The target is a DUF3168 domain-containing protein from Lachnospiraceae.

Target sequence: MKTAEQAIHDCLWKYLAAKLPVYESRPMKDVGYPFGDFEDFSTGYLATKGRALPQITVNLNIWDKHEKRSNVSAICSHLMDYARGLEKAYGYEVSLRISDSTFTINEDRTVTPSIWRGMVSLVFDIL

Starting minibinder sequence: SEEPFEFTDEDHRRGGAAIRAIVEARPDVSAAKREEVAKRARRRFDRLAEIQPEDGSSKRETRAQALRRARRLLDE

This is the structural model for those sequences.
């Protein structure tokens, strides 16, 4: 029996794993590119009339090499589209709160050649 | 003080009308299924309308999600 957080995690994992290698946290060794990793999950609550509804925030990263910025952009954009269309996660009715969800593409210059990081933040309401 | 982003009775009426238009555009789908789809899409609209933020895009996104649900269900 999954929690709402685990249900969201498992849907995102399955979607991403069909596209690229995915890890529960940033790998400590060179695993090649592209890859994704999960950074943080948090559960908050939205008060409504007569009840508090879970709200799941997910932070994750998409990485690719120096010459592949467009691939990071495409993967992040397609992930947003998938998340925006997600209506059910393992028996939970869900909806992406698009106004609180975003991605940002940053160049990591701490290595040479530099690499690209797509920082994705998704907020899901559990209905 | 700021109140323009709450869903009004007119917003609910327009959402229902949009859902109705979607299901009625599918005469190839049985009447019973069209009614069930409209009911389920309307329920999603109503639940989202209760929790959306008060920013300017919430009404459009709520409607878009309800219509997306109607279209998906009609094709199942």
């Amino acid at each position: 029996m999954k929690t709402a957080e685990q249900a969201i995690h498992d849907c995102l994992w399955k979607y991403l794993a069909a596209k690229l290698p995915v890890y529960e946290s940033r790998p400590m060794k060179d695993v090649g590119y592209p890859f994704g990793d999960f950074e943080d999950f948090s559960t908050g609550y939205l008060a409504t009339k007569g009840r508090a509804l879970p709200q799941i925030t997910v932070n994750l990263n998409i990485w690719d090499k120096h010459e592949k910025r467009s691939n990071v952009s495409a993967i992040c954009s397609h992930l947003m589209d998938y998340a925006r269309g997600l209506e059910k996660a393992y028996g939970y009715e869900v909806s992406l709160r698009i106004s609180d969800s975003t991605f940002t593409i940053n160049e990591d210059r701490t290595v040479t050649p530099s690499i690209w990081r797509g920082m994705v933040s998704l907020v899901f309401d559990i209905l | 003080s700021e109140e323009p982003f709450e869903f009004t009775d007119e917003d609910h009426r327009r959402g229902g009308a949009a859902i109705r238009a979607i299901v009625e555009a599918r005469p190839d789908v049985s009447a019973a299924k069209r009614e069930e789809v409209a009911k389920r899409a309307r329920r999603r609209f109503d639940r989202l309308a209760e929790i959306q933020p008060e920013d300017g895009s919430s009404k459009r996104e709520t409607r878009a999600q309800a219509l997306r649900r109607a279209r998906r269900l009609l094709d199942e």

All structures and binding outcomes here are computed predictions, with no affinity measurements behind them.

Step 1, p.Arg40Glu in the binder's second helix, is computed to be favorable relative to the starting design. Neither side chain holds a steady contact with the target, but the neighbors rearrange. Binder Arg43 takes over the salt bridge to target Glu93 from binder Arg47, which also loses its hydrogen bond to the backbone of target Leu127. The benefit may therefore be indirect. This variant becomes the template, the best design so far, on which further substitutions are made.

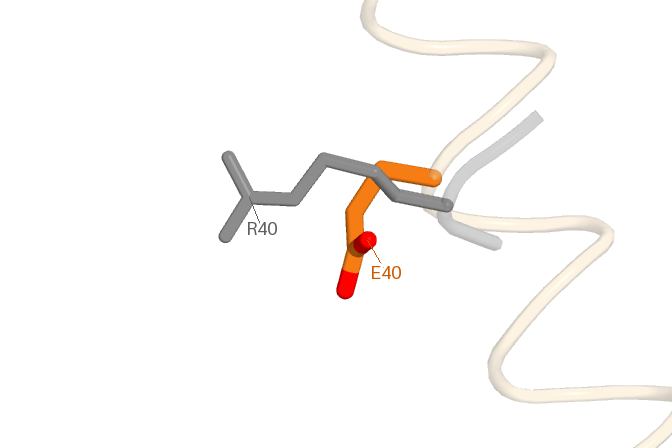
The p.Arg40Glu site, with the old side chain gray and the new one orange; target residues, blue in close-ups, are too distant to appear. Throughout, dashed lines are the polar contacts of just the one model drawn; the text counts only contacts that most of the models share.

Step 2 combines p.Arg47Lys/p.Leu48Ile/p.Glu61Ile/p.Arg69Lys and is computed to be strongly unfavorable. In the template, Arg47 and Leu48 of helix 2 rest against target Leu127, while Glu61 and Arg69 of helix 3 form salt bridges with target Arg84 and Glu87, respectively. The variant cannot be placed reliably on the target. Losing the acid at position 61 is a plausible cause, but the substitutions cannot be judged separately, and none is kept.

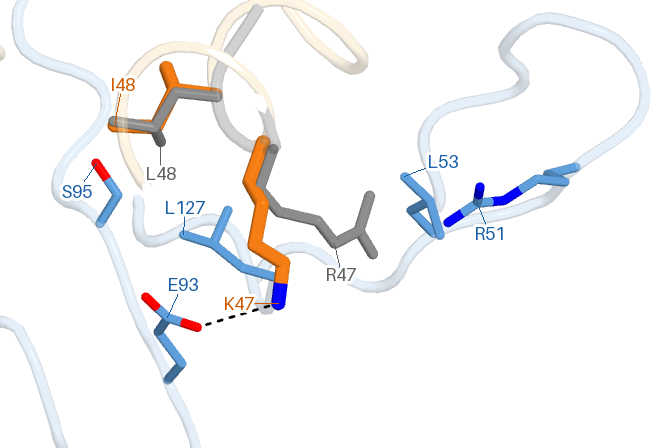
The p.Arg47Lys/p.Leu48Ile substitutions, with target Arg51, Leu53, Glu93, Ser95 and Leu127.

In step 3, p.Arg72Tyr in helix 3 is computed to be highly unfavorable. The arginine lies against target Gly85, hydrogen-bonds to its backbone and pairs with target Glu87. Tyrosine yields no dependable binding mode, perhaps because a rigid, neutral ring cannot replace a flexible cation beside that glutamate.

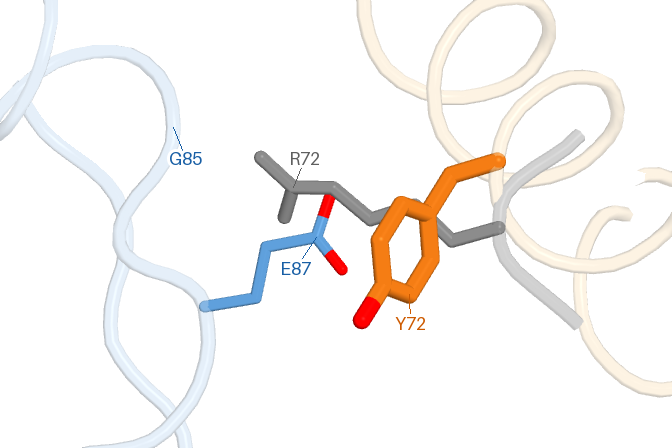
Binder p.Arg72Tyr beside target Gly85 and Glu87.

Step 4 makes p.Arg72Lys, which is computed to be essentially neutral. Lysine only grazes target Gly85 and Glu87, without the arginine's hydrogen bond or salt bridge. Taken with the tyrosine result, this suggests that a flexible, positive side chain matters more here than those exact bonds. The template keeps Arg72.

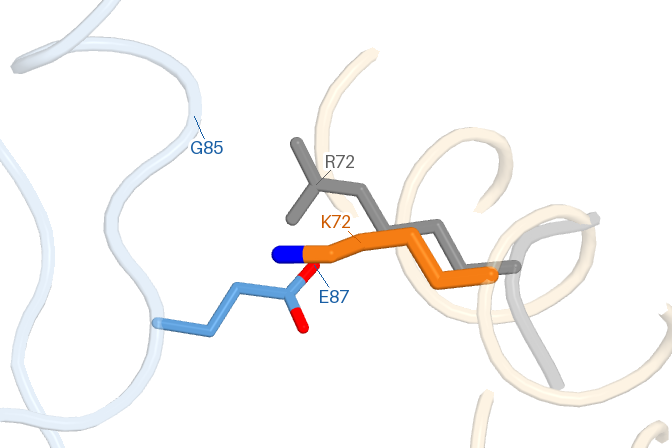
Binder p.Arg72Lys beside target Gly85 and Glu87.

The charge reversal of step 5, p.Glu61Arg in helix 3, is computed to be strongly unfavorable. Binder Glu61 forms a salt bridge with target Arg84 and leans on target Ile98, whereas the variant has no trustworthy placement. The likely reason is that an attraction to target Arg84 has become a repulsion.

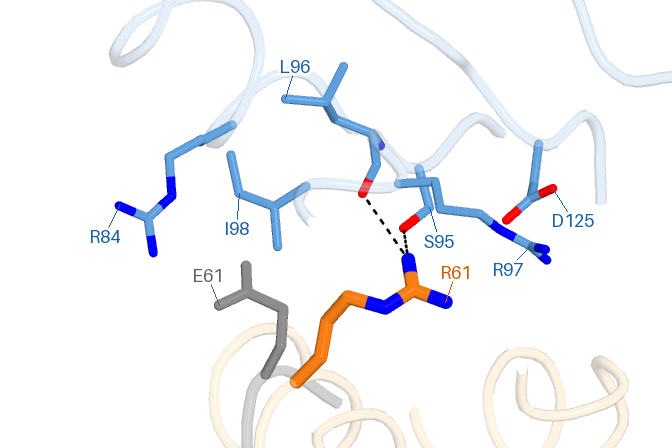
The p.Glu61Arg site, with target residues including Arg84, Arg97 and Ile98.

For step 6, p.Ile51Gln in helix 2, the computed effect is very unfavorable. The template's isoleucine sits against target Asp125 and Leu127, and with glutamine the complex is too uncertain to read contacts from. A polar amide probably serves poorly where a hydrocarbon side chain packs against the target, and Ile51 stays.

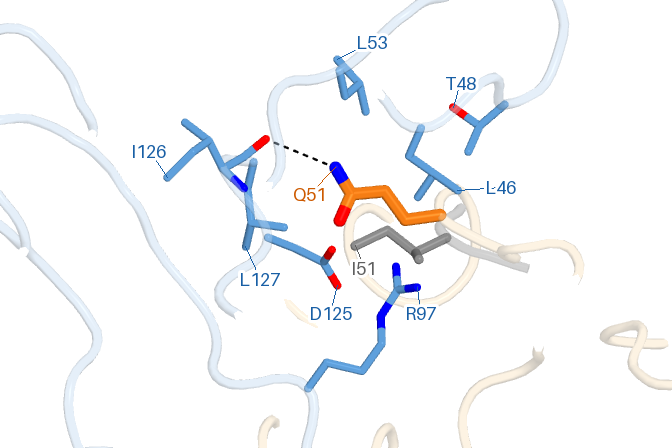
Binder p.Ile51Gln among target residues including Leu46, Arg97, Asp125 and Leu127.

Step 7, p.Glu54Ser in the loop between the binder's second and third helices, is computed to be favorable. Neither glutamate nor serine touches the target consistently, so the contacts do not explain the gain. Ser54 joins the template.

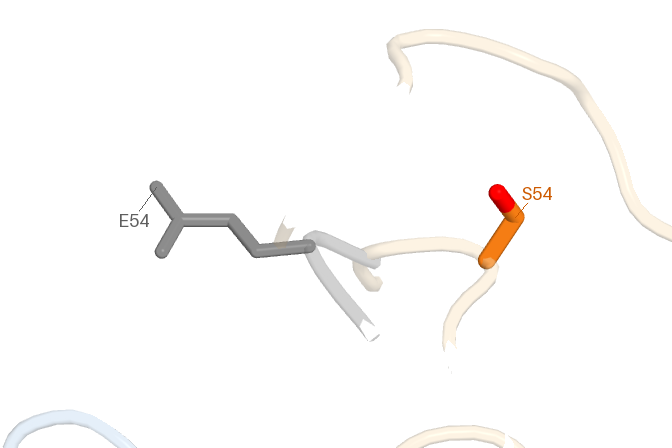
The p.Glu54Ser site, with the old binder superposed on the new pose and no target residue near enough to draw.

At step 8, p.Gln65Arg in helix 3 is computed to be sharply unfavorable. The glutamine hydrogen-bonds to a target strand, at Ser95 and the backbone of Leu96. No convincing complex emerges with arginine, which may be too long for this spot and would bring positive charge near target Arg84. The template retains Gln65.

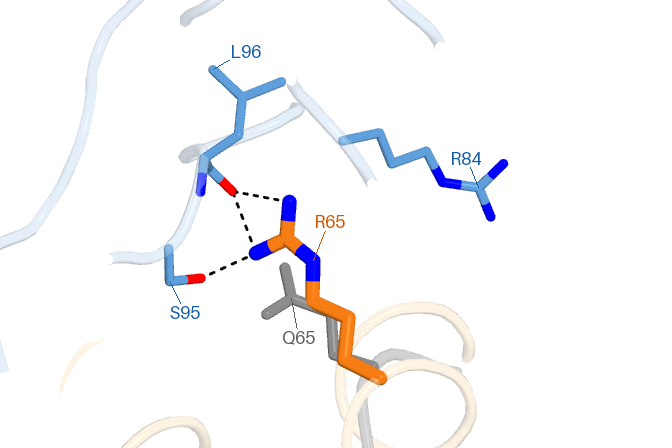
Binder p.Gln65Arg with target Arg84, Ser95 and Leu96.

Step 9 introduces p.Glu3Arg/p.Ser57Val/p.Glu61Asp/p.Arg71Glu, a set computed to be favorable. In helix 3, Val57 gains a nonpolar contact with target Ile98 that serine lacks. The shorter Asp61 preserves both the salt bridge to target Arg84 and the packing against Ile98. Binder positions 3, in the N-terminal loop, and 71, in helix 3, have no lasting target contact before or after. The valine is a tempting explanation, but its effect is not isolated. All four substitutions enter the template.

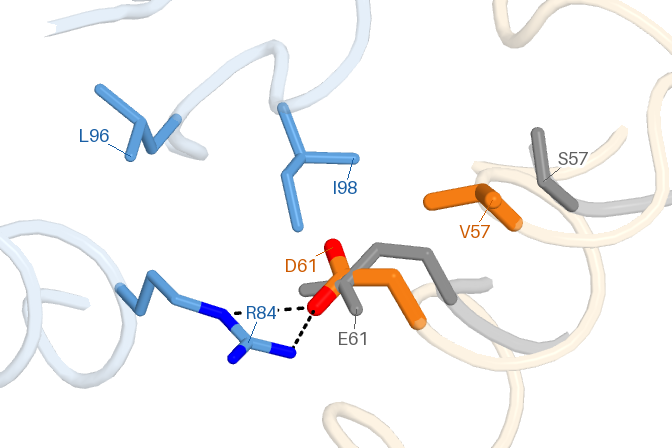
The p.Ser57Val/p.Glu61Asp substitutions, with target Arg84, Leu96 and Ile98.

In step 10, p.Asp61Trp is computed to be unfavorable. Tryptophan spreads over target Arg84, Leu96 and Ile98 and hydrogen-bonds to the Leu96 backbone, but gives up the salt bridge. Binder Gln65 also switches from target Ser95 to the backbone of target Arg84, while binder Arg68 loses its own bond to that backbone. The extra packing apparently does not repay the lost charge pair and the disturbed hydrogen bonds, and Asp61 stays.

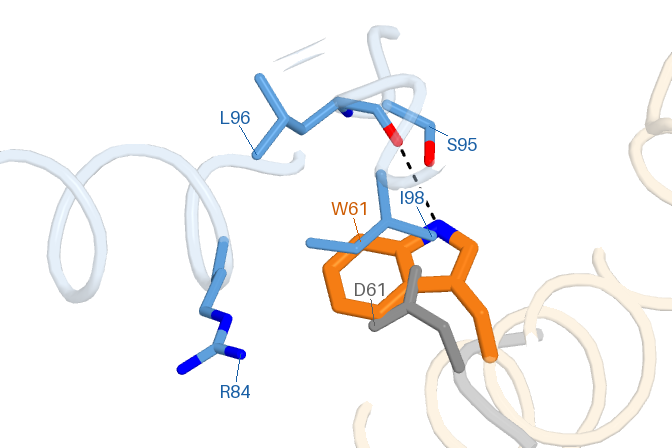
Binder p.Asp61Trp with target Arg84, Ser95, Leu96 and Ile98.

Step 11, p.Arg3Ser/p.Ile22Leu/p.Ile51Val/p.Asp55Asn, is computed to be strongly unfavorable. Binder positions 3 and 22, the latter in helix 1, remain without steady target contacts. Val51 keeps the packing against target Leu46 and Asp125 and adds Leu127, but its backbone no longer bonds to target Arg97. In the binder's loop, where Asp55 only brushes target Ser99, Asn55 hydrogen-bonds to that residue and rests on Arg97.

The binder also shifts as a whole. Its Glu6 pairs with target Lys49, its Arg44 bonds to the backbone of target Glu87, and its Ser54 backbone bonds to target Arg97. Meanwhile binder Arg43 loses target Glu93, and binder Asp61 loses target Arg84 and Ile98. These losses may outweigh the new contacts, though no single substitution can be blamed. The template is unchanged.

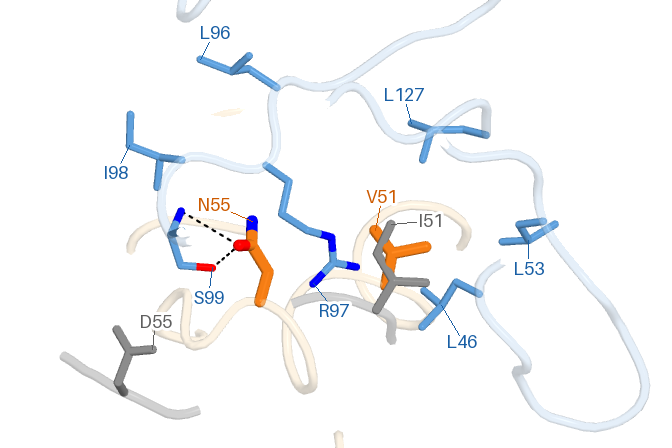
The p.Ile51Val/p.Asp55Asn substitutions, with target residues including Leu46, Arg97, Ser99 and Leu127.

With p.Ile51Leu, step 12 is computed to be unfavorable. The backbone hydrogen bond to target Arg97 survives, but leucine meets target Thr48 and Leu53 instead of Leu46 and Asp125, and binder Gln52 picks up a hydrogen bond to Asp125. Since leucine and isoleucine are isomers, shape seems to matter here as well as hydrophobicity. The template keeps isoleucine.

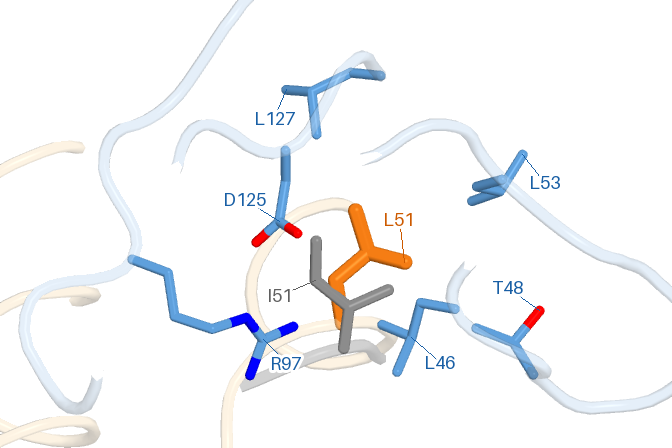
Binder p.Ile51Leu among target residues including Leu46, Thr48, Leu53 and Asp125.

Step 13 makes p.Arg44Asn in helix 2, and the computed result is highly unfavorable. The arginine lies along target Glu87, forms a salt bridge with target Glu93 and hydrogen-bonds to the backbone of target Val94. Asparagine leaves the binder without a reliable placement, presumably because it has neither the reach nor the charge for these interactions.

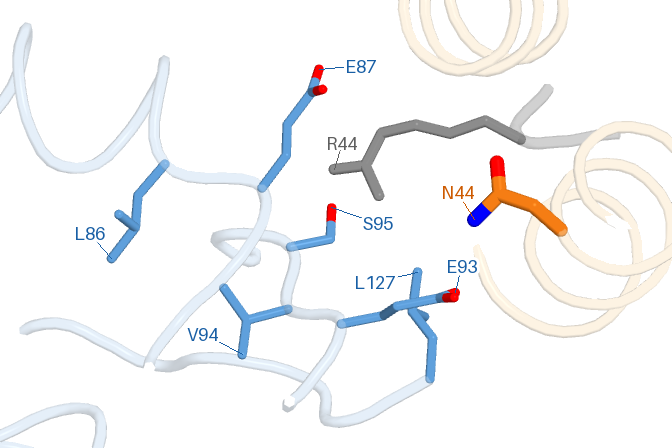
The p.Arg44Asn site, with target residues including Glu87, Glu93 and Val94.

In step 14, p.Arg44Lys/p.Ile51Val/p.Arg69Tyr/p.Arg72Met is computed to be very unfavorable. The template's Arg69 and Arg72 both pair with target Glu87, and their replacements are uncharged. The set also alters the binder's Arg44, next to target Glu93, and its Ile51, next to target Leu46. No credible complex results. Leaving Glu87 without its positive partners may contribute, but the effects cannot be separated, and the set is dropped.

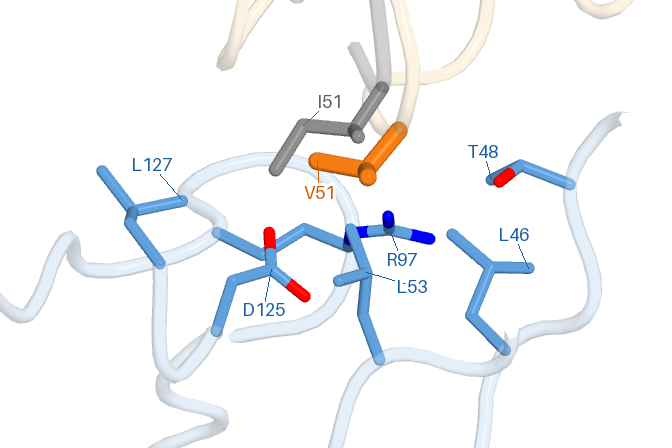
The p.Ile51Val substitution, with target residues including Leu46, Arg97, Asp125 and Leu127.

Step 15, p.Arg68Trp in helix 3, is computed to make little difference. The arginine's hydrogen bond to the backbone of target Arg84 gives way to packing against target Arg84 and Gly85, which appears to be a roughly even trade. Arg68 remains in the template.

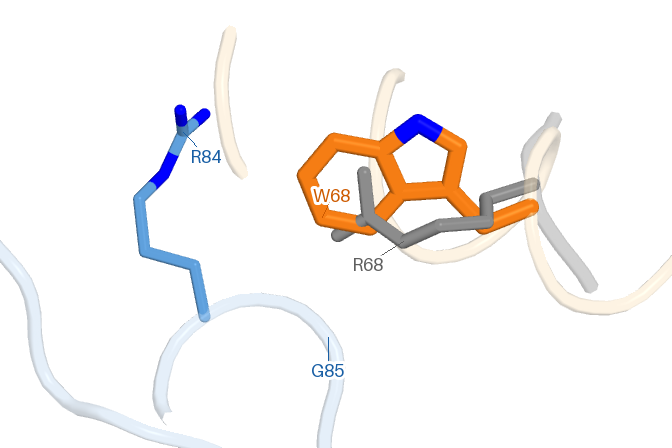
Binder p.Arg68Trp beside target Arg84 and Gly85.

Step 16 brings p.Phe5Gln/p.Arg44Gln/p.Ser58Thr/p.Gln65Trp, together computed to be strongly unfavorable. In the template, Phe5 of the N-terminal loop rests on target Leu46, and Ser58 of helix 3 skims target Ile98 and Ser99. Binder Arg44 engages target Glu87, Glu93 and Val94, and binder Gln65 bonds to target Ser95. The variant's position on the target is unresolved, and it is not kept. Steps 8 and 13 make positions 65 and 44 the likeliest causes, although they test different replacements.

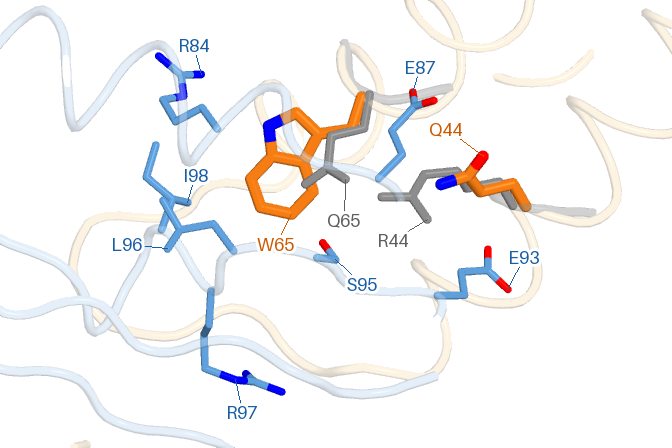
The p.Arg44Gln/p.Gln65Trp substitutions, with the variant superposed on the earlier design's pose, near target residues including Arg84, Glu87, Glu93 and Ser95.

The best design overall is the template from step 9, carrying p.Glu3Arg/p.Arg40Glu/p.Glu54Ser/p.Ser57Val/p.Glu61Asp/p.Arg71Glu. It is computed to be far more favorable than the start, and its interface is predicted with confidence.

Final minibinder sequence: SERPFEFTDEDHRRGGAAIRAIVEARPDVSAAKREEVAKEARRRFDRLAEIQPSDGVSKRDTRAQALRRAERLLDE

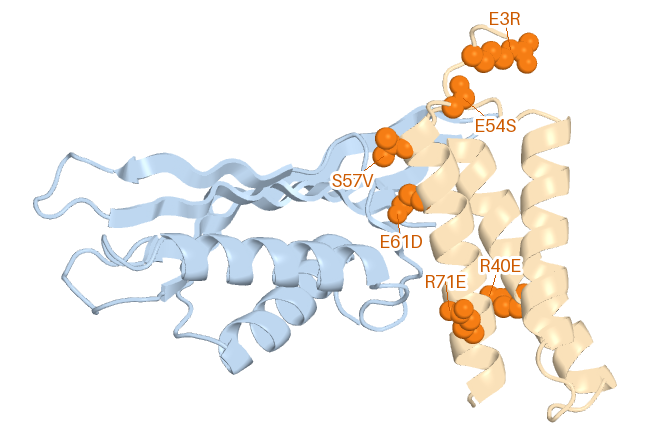
The whole final complex, with the target pale blue, the binder pale orange and the side chains that differ from the start as orange spheres.

Against this target, the predictions favor a binder whose second and third helices complement the surface charges. Binder Arg43 and Arg44 pair with target Glu93, and Arg44, which also reaches the target backbone, seems to need its length and charge. Binder Arg69 and Arg72 pair with target Glu87, with lysine tolerated at 72. Opposite target Arg84, binder position 61 does best with an acid, either aspartate or glutamate. Glutamine at binder position 65 supplies a hydrogen bond to target Ser95, while position 68 accepts arginine or tryptophan.

For nonpolar packing, the predictions favor isoleucine at binder position 51, against target Leu46 and Asp125. Binder Phe5, Leu48 and Val57 cover target Leu46, Leu127 and Ile98, respectively, though none is tested alone. Glu40 and Ser54 of the binder are favored without forming any bond to the target, even though Glu40 ends up near the like charge of target Glu93.

The predictions argue against asparagine at binder position 44, glutamine or leucine at 51, arginine or tryptophan at 61, arginine at 65 and tyrosine at 72. They also disfavor the variants that gain new contacts while giving up the salt bridge to target Arg84.